# Side-chain substitutions in a minibinder against the RQC P-site tRNA stabilizing factor

The target was the bacterial RQC P-site tRNA stabilizing factor.

Target sequence: MRIDKFLKNSRIIKRRTVAKESCDQGRVIINGKIAKPGDEVEVGDIVEIKFGQGIMKIEVLSVQNNVSRDNSKEVFKVL

Starting binder sequence: DNEEEEEILLALKDIAADIIDELYKNAKNAKEFKREASKHIEEFIEELKKRASPSMSRLIKFIYISLRIEADTKLEKLENQ

Backbone model:
């Protein structure tokens, strides 16, 4: 799954356009490497998102394309 | 129950993110946006803490971080103008 779509589907970022911009600013890191909006994530990947002076660190648990009524459950784990 | 409360809080987060978008569109400069967005986020989070069940504390922390990511992404755009 593209990282920008993952950030939207996980509800970390409301809009995919903002997720793309966050990547373009270098604030999204996949497995230690700065991500581009089209980079892909897989189950088990470690994603870090910078905000102010902090970082949110997560492990990807699911990359299902069809995010239904279970979409807010167990998509990622905060580390 | 907790599942219903979680969906309510997440819906409120989406509204708060829309307000950040409006602050961005109306801001005269980066300093004004930073001040107004920070105030909005802090007031919103304070209100959630007062009204939500104690079991929602982790979700409220997630909501804070999500709104900060939204605001900081927009702030950097203004600072690069």

All structures and binding changes described here are computational predictions rather than experimental observations.

## 1. D18Y/I69W

The starting design served as the first template. Its Asp18, changed to tyrosine, had formed salt bridges with target Lys14 and Arg15, while its Ile69, changed to tryptophan, had rested against target Ile13, Ile49 and Phe51. The candidate was predicted to bind much more weakly. No reliable complex emerged, so lost charge pairing and crowding by the indole both remained possible causes.

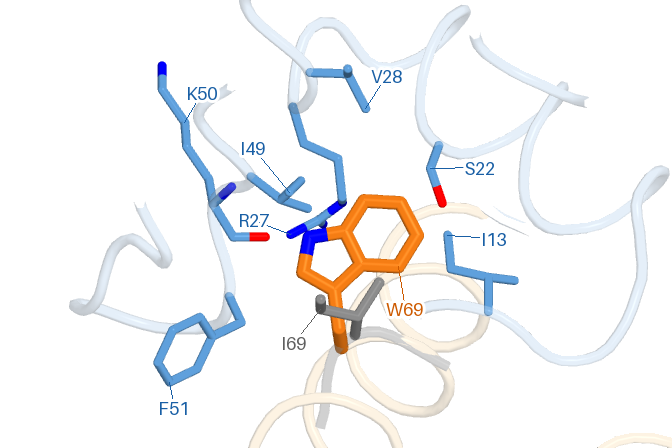
I69W overlaid on the template's pose, with the old side chain gray, the new one orange, and target residues including Ile13, Ile49 and Phe51 blue. These views use one predicted model apiece and draw its polar contacts as dashes; the description keeps to bonds found in a majority of the models.

## 2. E70H/T73V

Binder Glu70 had hydrogen-bonded to the backbone of target Lys14, and binder Thr73 had touched target Val18, Glu21 and Ser22, hydrogen-bonding to the last. Their replacement by histidine and valine was disfavored by the calculation. His70 lay against target Val18 and Val73 retained the threonine's packing, but both hydrogen bonds disappeared, and either loss might have contributed.

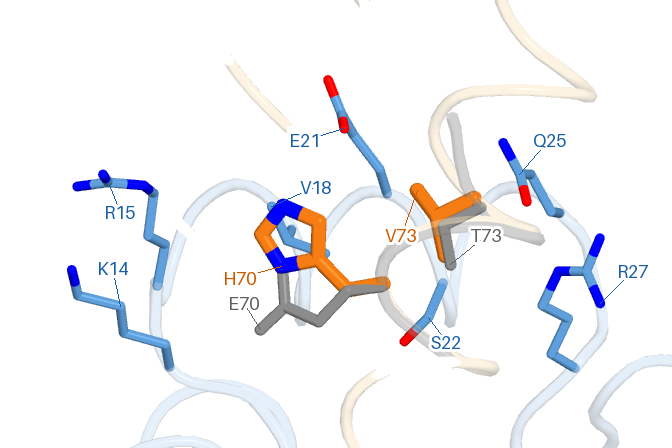
E70H/T73V beside target Lys14, Val18, Glu21 and Ser22.

## 3. E70R/T73I

The same binder residues, which had engaged target Lys14 and the patch around Ser22, became arginine and isoleucine. Together they were predicted to weaken binding severely. The binder could not be placed with confidence, although repulsion from target Lys14 and Arg15 or excess bulk at position 73 was plausible.

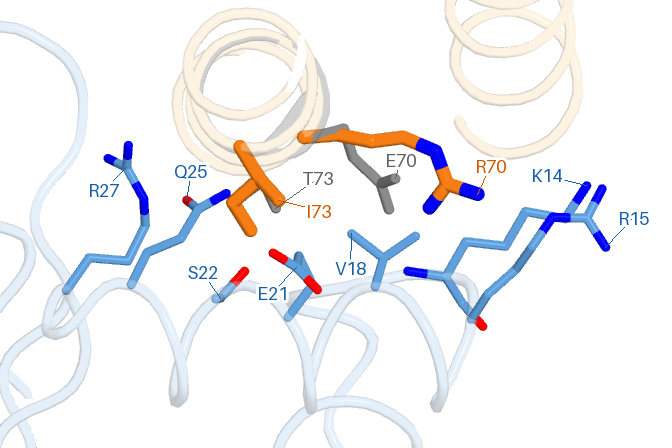
E70R/T73I overlaid on the template's pose, near target Lys14, Arg15, Val18 and Ser22.

## 4. E70F

Binder Glu70, the partner of the target Lys14 backbone, was replaced alone by phenylalanine. This substitution was predicted to diminish binding greatly. The ring settled against target Arg15 and Val18, suggesting that nonpolar contact could not compensate for the carboxylate's hydrogen bond.

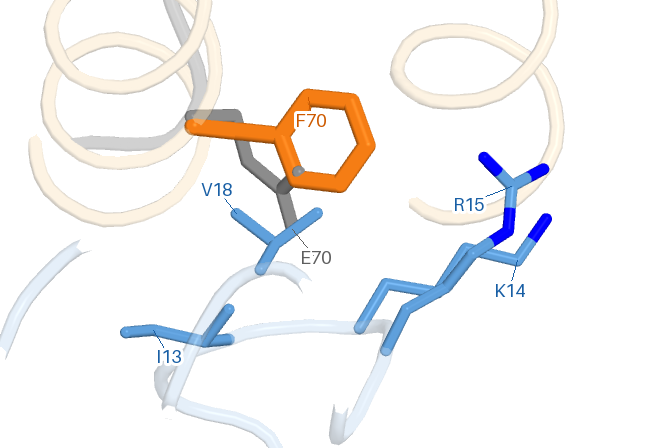
E70F with target Ile13, Lys14, Arg15 and Val18.

## 5. I69W/K74F

Tryptophan again replaced binder Ile69 against target Ile13, Ile49 and Phe51, while phenylalanine replaced binder Lys74, which had only grazed target Val18. The calculation strongly disfavored the pair and gave no dependable binding arrangement. The resemblance to candidate 1 implicated the bulky tryptophan, though it was never tested alone.

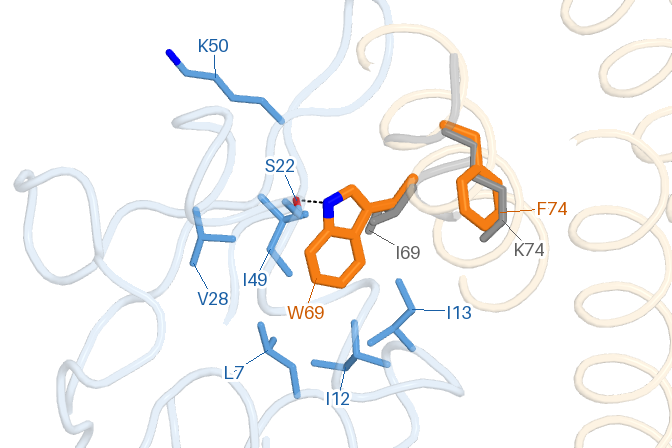
I69W/K74F with target residues including Ile12, Ile13, Val28 and Ile49.

## 6. I65L

Binder Ile65, in contact with target Phe51 and Met56, was exchanged for its isomer leucine. Much weaker binding was predicted. Leu65 kept both partners, and binder Ile69 and Asp72 gained contacts with target Met56 and Phe51, respectively. The contacts did not explain the result, which may have reflected a preference for isoleucine's β-branched shape.

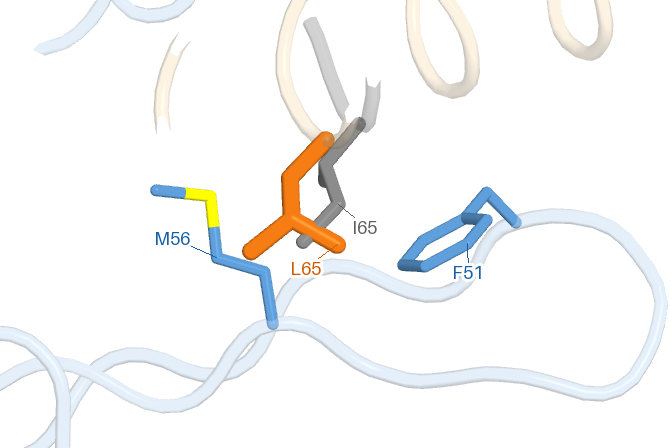
I65L beside target Phe51 and Met56.

## 7. F62M/I69M

Methionine replaced both binder Phe62, which had lain against target Arg11, Ile12, Met56 and Phe76, and binder Ile69 on the adjoining hydrophobic surface. The candidate was predicted to bind far more weakly, and its position on the target was uncertain. Flexible chains may have filled this surface less well than a ring and a branched chain.

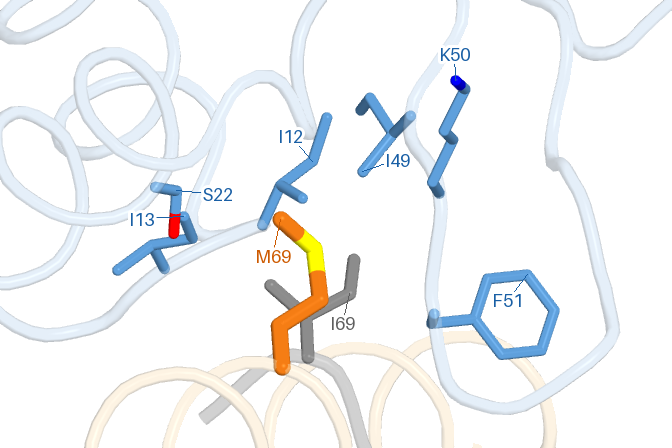
I69M among target Ile12, Ile13, Ile49 and Phe51.

## 8. L10M/T73M

Binder Leu10 had touched target Arg11, and binder Thr73 had sat against target Val18, Glu21 and Ser22. Converting both to methionine was predicted to diminish binding sharply. Met10 preserved its contact, whereas Met73 traded target Ser22 for packing against Gln25; binder Ala17 also lost target Lys14. A poor fit at position 73 was plausible but was not isolated.

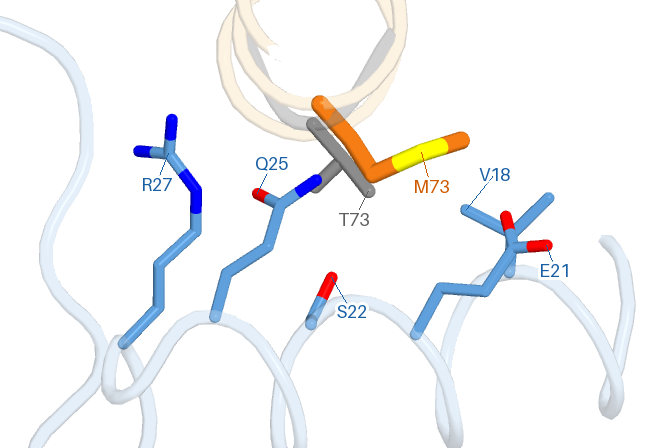
T73M with target Val18, Glu21, Ser22 and Gln25.

## 9. T73S

Serine removed a methyl group from binder Thr73 where it met target Val18, Glu21 and Ser22. This change was heavily disfavored by the calculation. Ser73 hydrogen-bonded to target Glu21 but lost the packing and the bond to Ser22, and the backbone of binder Asp72 released target Arg27. A hydroxyl apparently did not suffice without the methyl to fill the site.

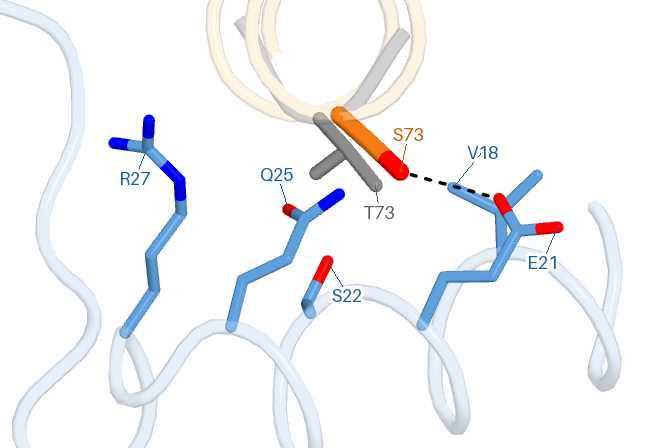
T73S near target Val18, Glu21, Ser22 and Arg27.

## 10. E3L/E76D

Binder Glu3, marginally in contact with target Lys73, became leucine, and binder Glu76, which had touched target Gln25 and paired with Arg27, became aspartate. Predicted binding was essentially unchanged, and the template was retained. Leu3 made no lasting contact, and the shorter Asp76 kept only Gln25. A new salt bridge between binder Lys77 and target Glu21 may have offset the lost one.

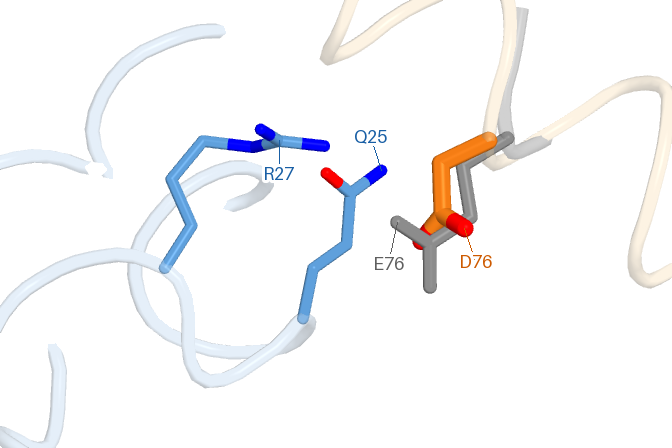
E76D beside target Gln25 and Arg27.

## 11. I15K/T73V

Lysine replaced binder Ile15, which had no persistent target contact, and valine replaced binder Thr73 against target Val18, Glu21 and Ser22. The candidate was predicted to bind more tightly and became the template. Lys15 remained unengaged, Val73 kept the packing without the Ser22 hydrogen bond, and binder Phe62 lost target Met56.

Valine may have preserved threonine's shape while avoiding burial of a hydroxyl, although a contribution from Lys15 could not be excluded. In hindsight, E70H was the likelier liability in candidate 2.

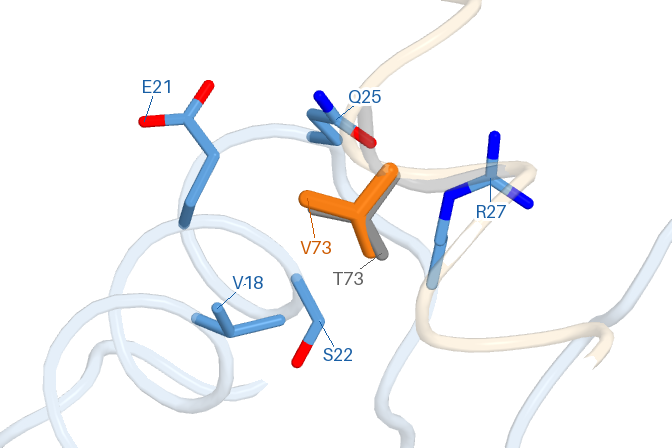
T73V with target Val18, Glu21, Ser22 and Gln25.

## 12. A17V

On the new template, binder Ala17, which had touched target Lys14, was enlarged to valine. The substitution was predicted to boost binding and was carried forward with I15K/T73V. Val17 still met Lys14, while binder Phe62 regained target Met56 and binder Glu70 added contact with target Ile13. The extra methyl groups may have covered the lysine's aliphatic stem more fully.

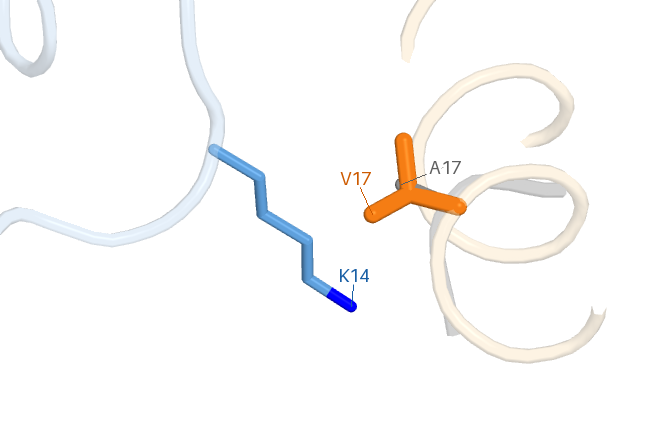
A17V beside target Lys14.

## 13. H40F

His40, on the binder's second helix and without a stable target partner, became phenylalanine. The calculation showed no clear preference, leaving the template in place. Phe40 likewise found no partner, presumably because it lay too far from the interface.

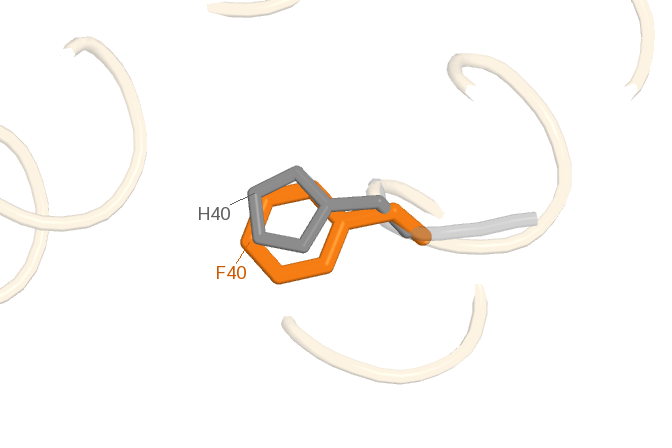
H40F, with no target residue near enough to be shown.

## 14. A11M/E70I

Methionine replaced binder Ala11, which had brushed target Arg11, and isoleucine replaced binder Glu70, which had engaged target Ile13 and the Lys14 backbone. The pair was predicted to weaken binding greatly. Met11 made no consistent contact, Ile70 only skimmed target Ile13 and Val18, and binder Asp14 lost its salt bridge to Arg11 and its hydrogen bond to Lys14. As with E70F, removing the carboxylate was a likely cause, though Met11 might have contributed.

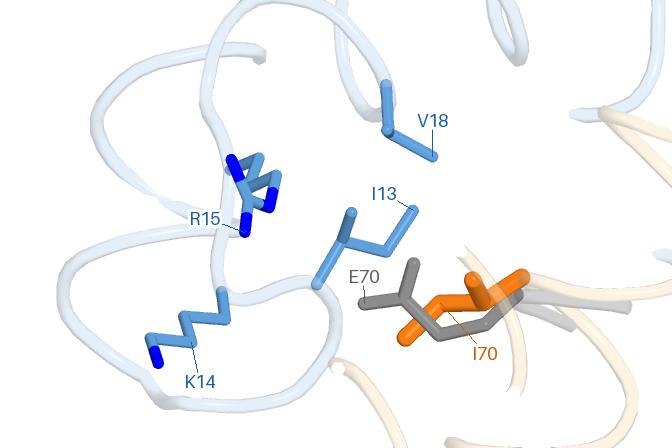
E70I near target Ile13, Lys14, Arg15 and Val18.

## 15. V73L

Binder Val73, seated against target Val18, Glu21 and Ser22, was lengthened to leucine. This candidate was predicted to bind more weakly. Leu73 kept Ser22 and reached target Arg27 but left Val18 and Glu21, suggesting that a compact, β-branched residue suited the site better.

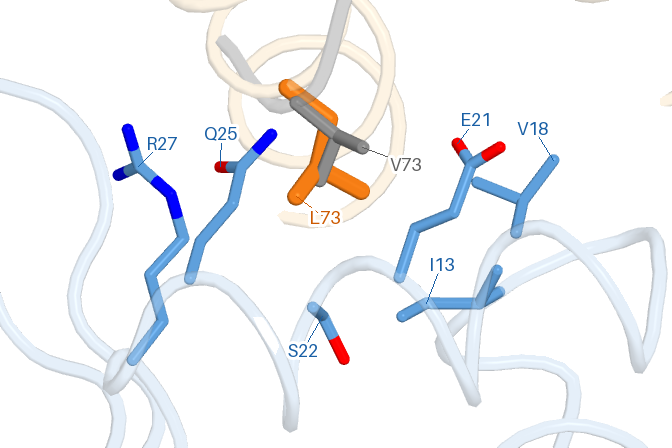
V73L with target Val18, Glu21, Ser22 and Arg27.

## 16. R68W

Tryptophan replaced binder Arg68, which had leaned on target Phe51. Binding was predicted to stay about the same, and the substitution was not adopted. The indole scarcely reached Phe51, and binder Phe62 lost target Met56, implying that neither contact was decisive alone.

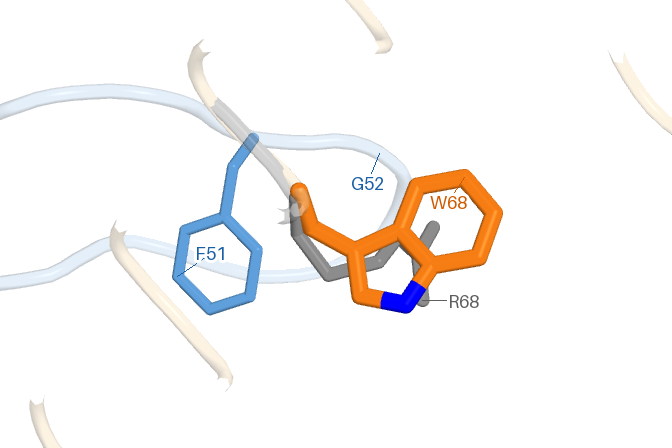
R68W beside target Phe51 and Gly52.

## 17. R68Y

Binder Arg68, next to target Phe51, was also changed to tyrosine. The calculation neither favored nor disfavored this candidate, so arginine remained. Tyr68 maintained the Phe51 contact, and binder Asp72 gained packing and a salt bridge with target Arg27. Position 68 appeared tolerant, and added contacts did not necessarily bring a predicted gain.

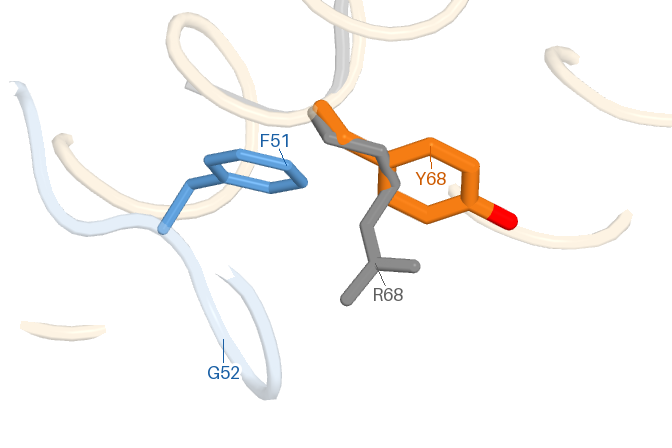
R68Y beside target Phe51 and Gly52.

## The final design and the target's preferences

The best design carried I15K/A17V/T73V and was predicted to bind more tightly than the starting binder.

Final sequence: DNEEEEEILLALKDKAVDIIDELYKNAKNAKEFKREASKHIEEFIEELKKRASPSMSRLIKFIYISLRIEADVKLEKLENQ

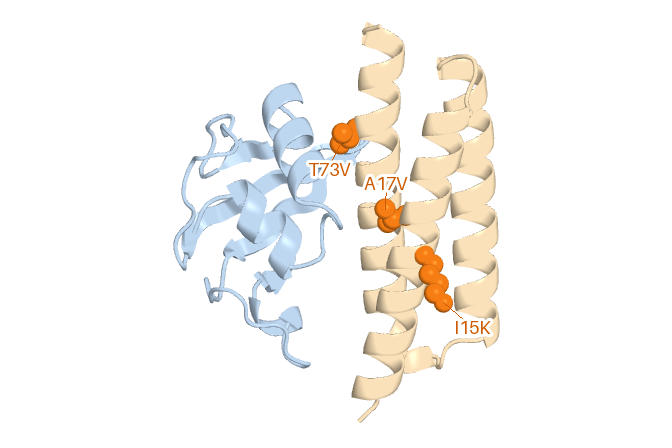
The final complex, with the target pale blue, the binder pale orange and the I15K/A17V/T73V side chains as orange spheres.

The predictions favored a hydrophobic center on the binder's third helix, where aromatic Phe62 and β-branched Ile65 and Ile69 covered target Ile12, Ile13, Ile49, Phe51, Met56 and Phe76. Beside it, they favored binder Glu70 for its hydrogen bond to the target backbone, and a small β-branched residue at position 73. On the binder's first helix, valine was preferred to alanine at position 17, amid acidic Glu7, Asp14, Asp18 and Asp21, which paired with the target's basic stretch of Arg11, Lys14 and Arg15.

Changes at binder positions 3, 40, 68 and 76 made little predicted difference. The calculations argued against replacing Glu70, shrinking or lengthening residue 73, and placing leucine at position 65. Less directly, through paired substitutions, they also argued against bulkier or more flexible side chains in the hydrophobic center.